The starting design was an 89-residue helical minibinder directed at a DUF427 domain-containing protein from Paracoccaceae.

Target sequence: MTDASDHTGLDLTIRPAEGKWVAYTGGAIYAETSAAIELVAGDLPPVIFFPRADVAMAFFDRSSKATHAPGMGEATHFSIDAKSKVLDSAALSYEAPEAGAEAIRDYVTFNTDVVTVEKH

Starting design: SFFFGLDSEEMREFMERMVEAFRKKMERGAFDIDDEDDREWARAQVRVLLKLLLRRLGVRLSDEEFDRLVEELFEELMRRLREILREAQ

Computed backbone of the complex, before any changes:
Amino acid sequence: MTDASDHTGLDLTIRPAEGKWVAYTGGAIYAETSAAIELVAGDLPPVIFFPRADVAMAFFDRSSKATHAPGMGEATHFSIDAKSKVLDSAALSYEAPEAGAEAIRDYVTFNTDVVTVEKH
Amino acid sequence: SFFFGLDSEEMREFMERMVEAFRKKMERGAFDIDDEDDREWARAQVRVLLKLLLRRLGVRLSDEEFDRLVEELFEELMRRLREILREAQ
């Protein structure tokens, strides 16, 4: 996953992500939306955020882990209870984003090391 | 119940997975089946979970068929969770 903390809070662009986006792993789809947003900083790959209402949150467990991303705020971590295993820190949300990142409130992004996120 | 090209074993496994997920939330105090807001959250979750399942299976339903199936699944989920609570007491 591109770590949002690498952005330093400067030159962030948050905008609608074109097209339909899907997040899946282990043969199961955990999110699909046509209303994704993307966070862009410099030449780093975009970070795709899914509206929380389009995410299979029932299969997610909030963990006590919290990390801080300058310019964005504190990230809440979720594990995903997949059929054969638990995927630790597979999803993040920013439930109290900083002023420049208000648009990501109520969105969820995935750890792309363990969850495939792609445009369809 | 209404069934449009959905494999009955797929639907059984889907229900079982939802029951287990919500059972764990009840054990942790993260879901209270007697709370109206929590039940409405569960209904919304059944809706999104079914949407994702149909996407994976390549099954298309009309809006009316989809809404009806969401309600049937939600009601069955609530029934099973209440039974789990009764048996735990």

All structures and binding outcomes here were predicted, with no experimental affinity data behind them.

The binder's first helix lay against the target's short Met57–Phe59 helix and neighbouring loops, with binder Arg17, Lys24 and Arg28 reaching toward target Tyr30, Asp81 and Asp61. Its second helix ran from the target's Asp54–Ala58 stretch to the strand at Ile29–Glu32, where binder Arg55 formed a salt bridge with target Glu32. Each variant was compared with the parent sequence, meaning the best design up to that point.

## Tyrosine in place of Arg17

With tyrosine in place of Arg17, predicted affinity was severely compromised. This first-helix arginine had packed against target Phe59 and hydrogen-bonded to Tyr30 and the Asp81 backbone. The variant could not be placed reliably on the target, so its contacts were unknown. A rigid ring probably could not reproduce arginine's reach and hydrogen bonding.

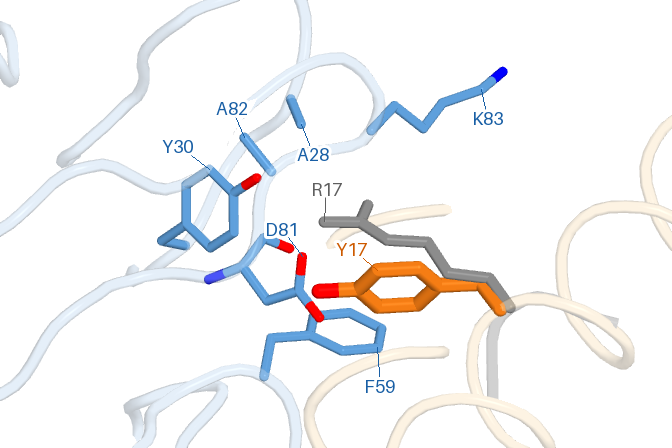
Tyrosine (orange) in place of Arg17 (gray), overlaid on the parent's pose, with target residues including Tyr30, Phe59 and Asp81 in blue. These views use one predicted model apiece and draw its polar contacts as dashes; only those that persist from model to model count as bonds in the text.

## Phenylalanine in place of Lys25

Against the parent sequence, phenylalanine in place of Lys25 ranked far lower for predicted binding. The first-helix lysine had rested on target Ala58 and hydrogen-bonded to the Phe60 backbone. No dependable pose emerged for the variant. Phenylalanine cannot donate that bond, and its ring may also have been too broad for the site.

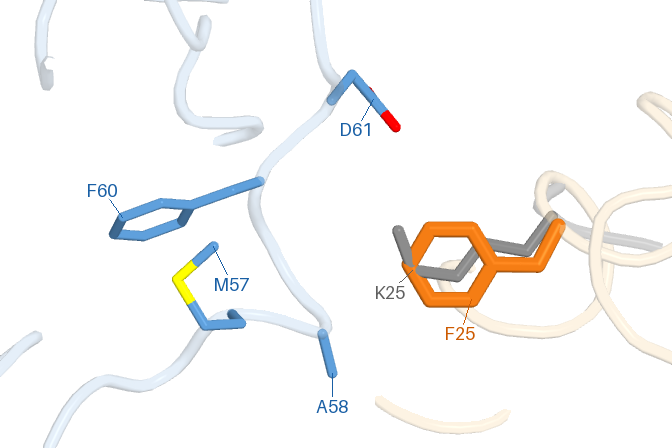
Phenylalanine in place of Lys25, overlaid on the parent's pose near target Ala58 and Phe60.

## Valine in place of Ile84

Valine in place of Ile84 was computed to be neutral for binding. Neither side chain at this third-helix position made lasting contact with the target, consistent with a small substitution away from the interface.

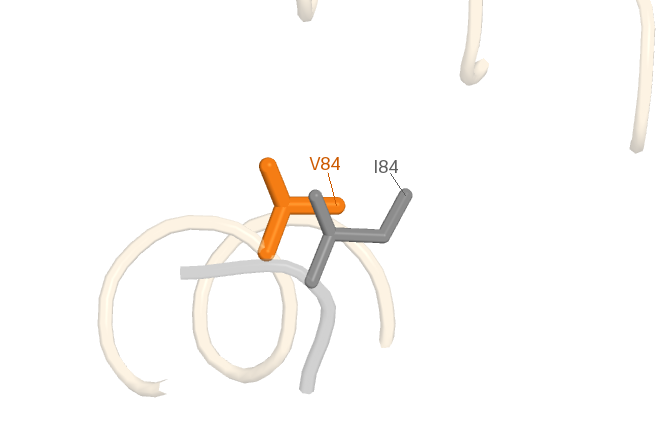
Valine in place of Ile84, with no target residue near enough to draw.

## Tryptophan in place of Gln45

The variant with tryptophan in place of Gln45 was predicted to bind much less strongly. From the second helix, glutamine had hydrogen-bonded to the backbone of target Val55, Met57 and Ala58 while packing against the last two. The variant's pose was too uncertain to interpret. An amide both donates and accepts hydrogen bonds, which suits exposed backbone, and a bulky indole probably could not fit the same way.

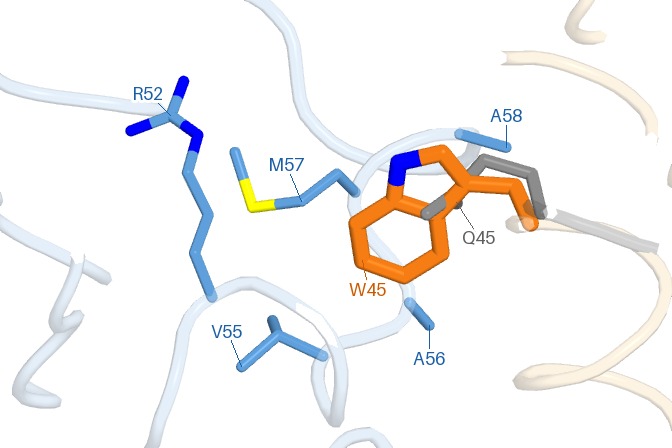
Tryptophan in place of Gln45, overlaid on the parent's pose near target Val55, Met57 and Ala58.

## Asparagine in place of Arg56

In silico, asparagine in place of Arg56 raised affinity for the target. Arginine, late in the second helix, had only packed against target Ile29. Asparagine kept that contact and added a hydrogen bond to the Gly27 backbone. The gain could have come from the new bond or from removing a long, charged side chain with no partner. This variant became the parent sequence.

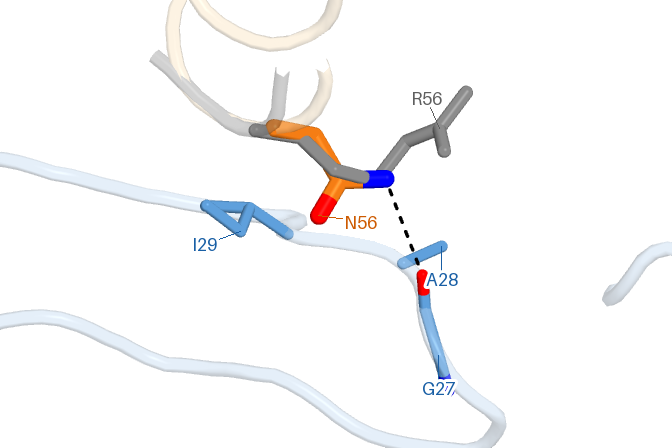
Asparagine in place of Arg56, beside target Gly27, Ala28 and Ile29.

## Valine in place of Arg17

Valine in place of Arg17 appeared to weaken modelled binding greatly. It still touched target Phe59 but lost arginine's hydrogen bonds to Tyr30 and Asp81, as well as a contact the parent made with Lys83. The salt bridge from binder Lys24 to target Asp61 and the bond from binder Asn56 to target Gly27 also disappeared, suggesting that a short, nonpolar residue here unsettled the wider interface.

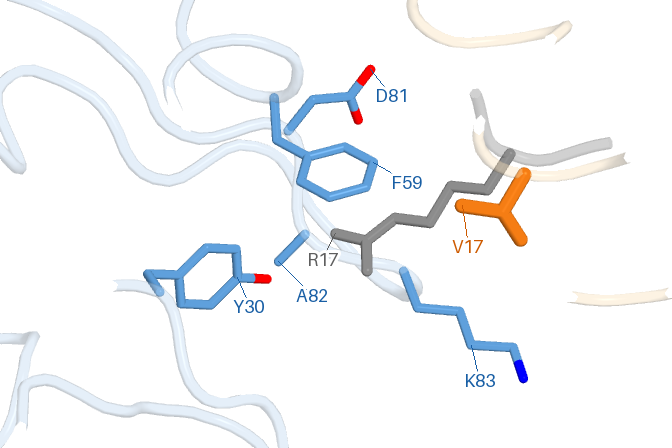
Valine in place of Arg17, near target Tyr30, Phe59, Asp81 and Lys83.

## Glycine in place of Leu49

Predicted affinity was essentially unaltered by glycine in place of Leu49. The second-helix leucine had packed against target Ala56 and Phe59, whereas glycine made no lasting contact. Binder Trp41 also lost target Ala58, and binder Gln45 lost its bond to target Val55.

New contacts may have compensated: binder Glu13 met target Lys83, binder Met18 packed against target Ala58, and binder Lys25 hydrogen-bonded to the Ala58 backbone. The parent kept its leucine.

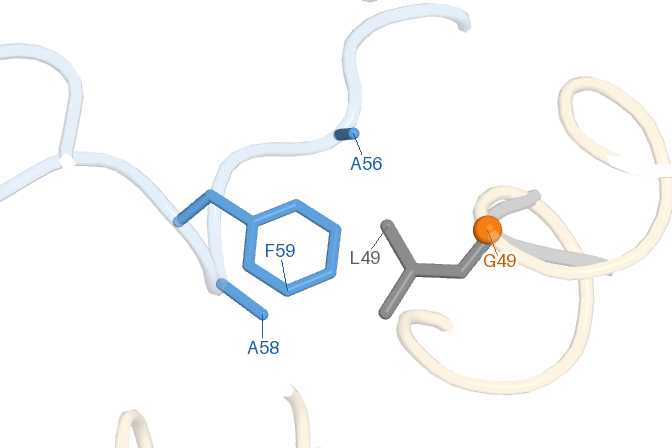
Glycine in place of Leu49, near target Ala56, Ala58 and Phe59.

## Glutamate in place of Leu52

Glutamate in place of Leu52 ranked far below the parent sequence for predicted binding. This second-helix leucine had lain across target Ile29, Tyr30, Ala31 and Glu32. Glutamate kept only the Ile29 contact and brought its negative charge close to Glu32, while binder Asn56 lost its packing against Ile29. Reduced hydrophobic contact and charge repulsion probably both contributed.

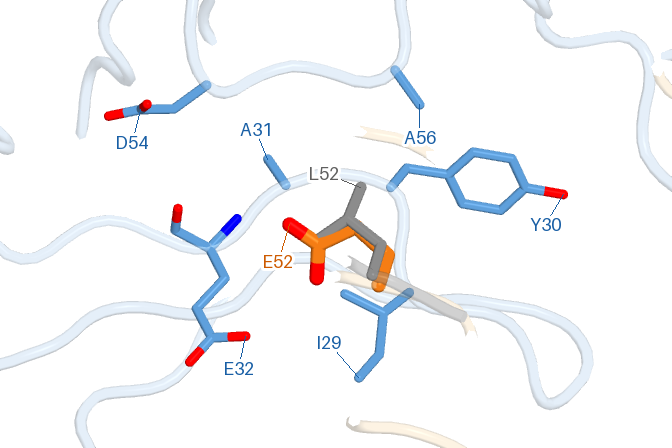
Glutamate in place of Leu52, alongside target Ile29, Tyr30, Ala31 and Glu32.

## Tyrosine in place of Asn56

The computed verdict on tyrosine in place of Asn56 was neutral for binding. The ring packed against target Gly27 and Ile29 without asparagine's backbone hydrogen bond. Either the packing made up for the bond or the bond had mattered little. Asparagine was retained.

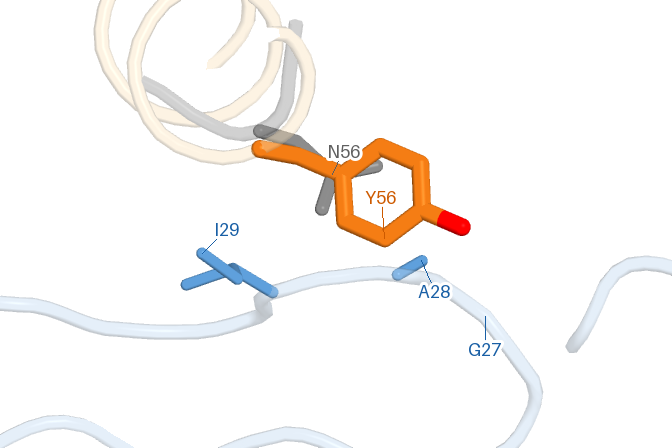
Tyrosine in place of Asn56, beside target Gly27 and Ile29.

## Isoleucine in place of Leu57

The variant with isoleucine in place of Leu57 was expected to bind about as strongly as its parent. Although this second-helix position adjoined binder Asn56, neither isomer engaged the target consistently. The substitution was not kept.

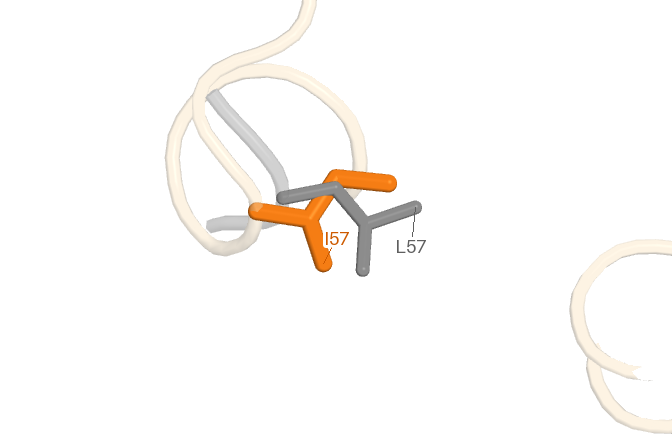
Isoleucine in place of Leu57, with no target residue within drawing range.

## Methionine in place of Arg17

Methionine in place of Arg17 lowered affinity in silico. It preserved packing against target Phe59 but not the Lys83 contact or the hydrogen bonds to Tyr30 and Asp81. Binder Lys24 again lost its salt bridge to target Asp61. The penalty was milder than with valine, perhaps because a long, flexible chain better imitated arginine's stem.

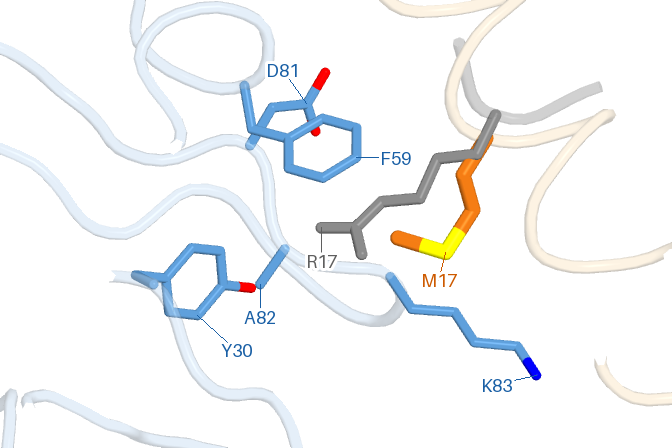
Methionine in place of Arg17, near target Tyr30, Phe59 and Asp81.

## Glycine in place of Asn56

Glycine in place of Asn56 appeared neutral for modelled binding. It merely grazed target Ile29 and made no bond to Gly27. Since asparagine, tyrosine and glycine fared alike, the earlier gain probably owed more to removing arginine than to any new contact. Asparagine stayed in the parent.

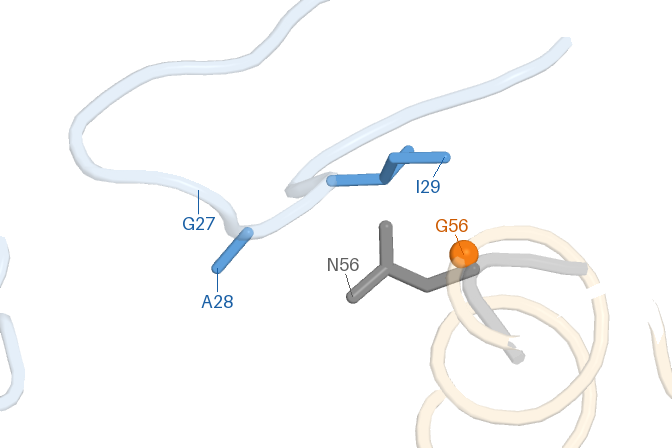
Glycine in place of Asn56, near target Gly27 and Ile29.

## Isoleucine in place of Arg17

Isoleucine in place of Arg17 sharply reduced predicted affinity. Of arginine's contacts, only packing against target Phe59 survived. Binder Lys24 lost target Asp61, and binder Asn56 lost both target Gly27 and Ile29. Like valine, isoleucine branches next to the backbone and has no polar tip, which may explain their similar outcomes.

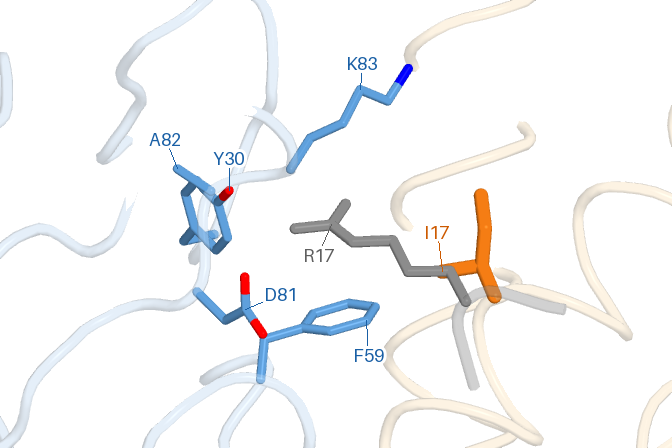
Isoleucine in place of Arg17, near target Tyr30, Phe59 and Asp81.

## Glutamate in place of Ala30

Compared with the parent sequence, glutamate in place of binder Ala30 ranked higher for predicted binding. Alanine, in the loop after the first helix, had made no lasting target contact, and glutamate only brushed target Arg62. Attraction between opposite charges may have helped, but no salt bridge was seen, and so light a contact did not fully explain the gain. This variant became the parent sequence.

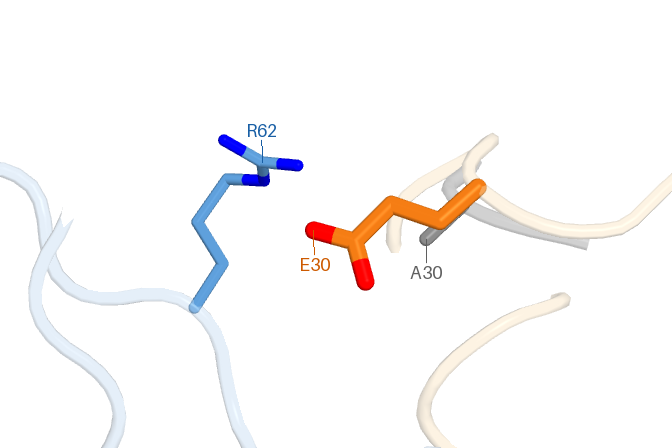
Glutamate in place of binder Ala30, near target Arg62.

## Glutamate in place of Arg17

Glutamate in place of Arg17 was computed to destabilize binding. It packed against target Phe59 and formed a salt bridge with Lys83, but gave up packing against Tyr30 and the hydrogen bonds to Tyr30 and Asp81. The new charge pair apparently did not repay those losses. As with methionine, a flexible side chain cost less than valine, isoleucine or tyrosine.

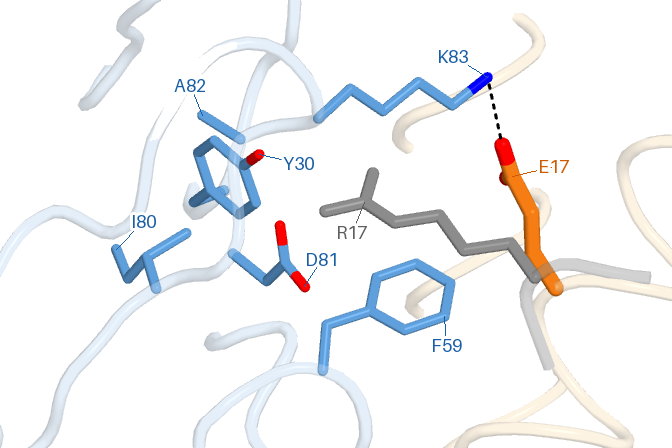
Glutamate in place of Arg17, near target Tyr30, Phe59, Asp81 and Lys83.

## Valine in place of Ala21

The variant with valine in place of Ala21 was predicted to bind far less strongly. The first-helix alanine had sat against target Phe59, and valine touched Ala58 as well. However, binder Arg17 lost its bond to target Tyr30, binder Met18 lost target Phe59, and binder Lys24 lost its salt bridge to target Asp61. The added bulk probably pushed the helix out of its close fit.

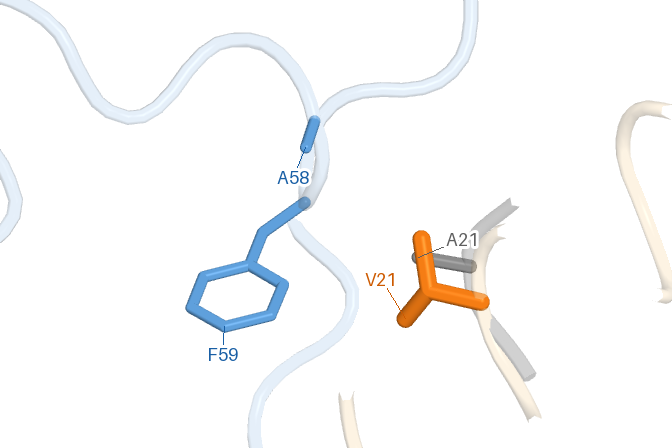
Valine in place of Ala21, against target Ala58 and Phe59.

## The resulting design

The best design carried asparagine in place of Arg56 and glutamate in place of Ala30. It ranked above the starting design for predicted binding, with a confidently modelled interface.

Final sequence: SFFFGLDSEEMREFMERMVEAFRKKMERGEFDIDDEDDREWARAQVRVLLKLLLRNLGVRLSDEEFDRLVEELFEELMRRLREILREAQ

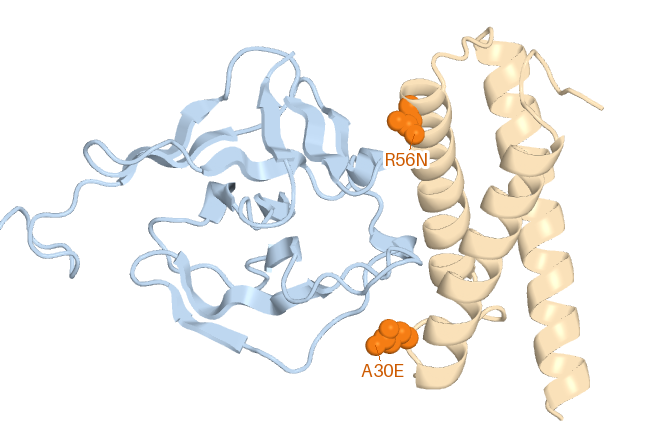
The whole final complex, with the target pale blue, the binder pale orange and the side chains that differ from the start as orange spheres.

## What the predictions favored

Around target Ala58 and Phe59, the predictions favored close packing combined with hydrogen bonds to backbone. Binder position 17 needed arginine to reach target Tyr30 and Asp81, and every replacement tested did worse. Position 21 suited a small alanine, while Lys25 and Gln45 supplied polar groups for the target backbone. Against the target's Ile29–Glu32 strand, position 52 suited a hydrophobic leucine. Binder Lys24, Arg28 and Arg55 formed salt bridges with target acidic residues, though they were never varied.

At the periphery, the predictions preferred glutamate to alanine at binder position 30, and asparagine, tyrosine or glycine to arginine at 56. Leu49 proved dispensable, and conservative substitutions at 57 and 84 made little difference. The substitutions to avoid were aromatic rings at 17, 25 or 45, branched hydrophobic residues at 17, extra bulk at 21, and a negative charge at 52 beside target Glu32.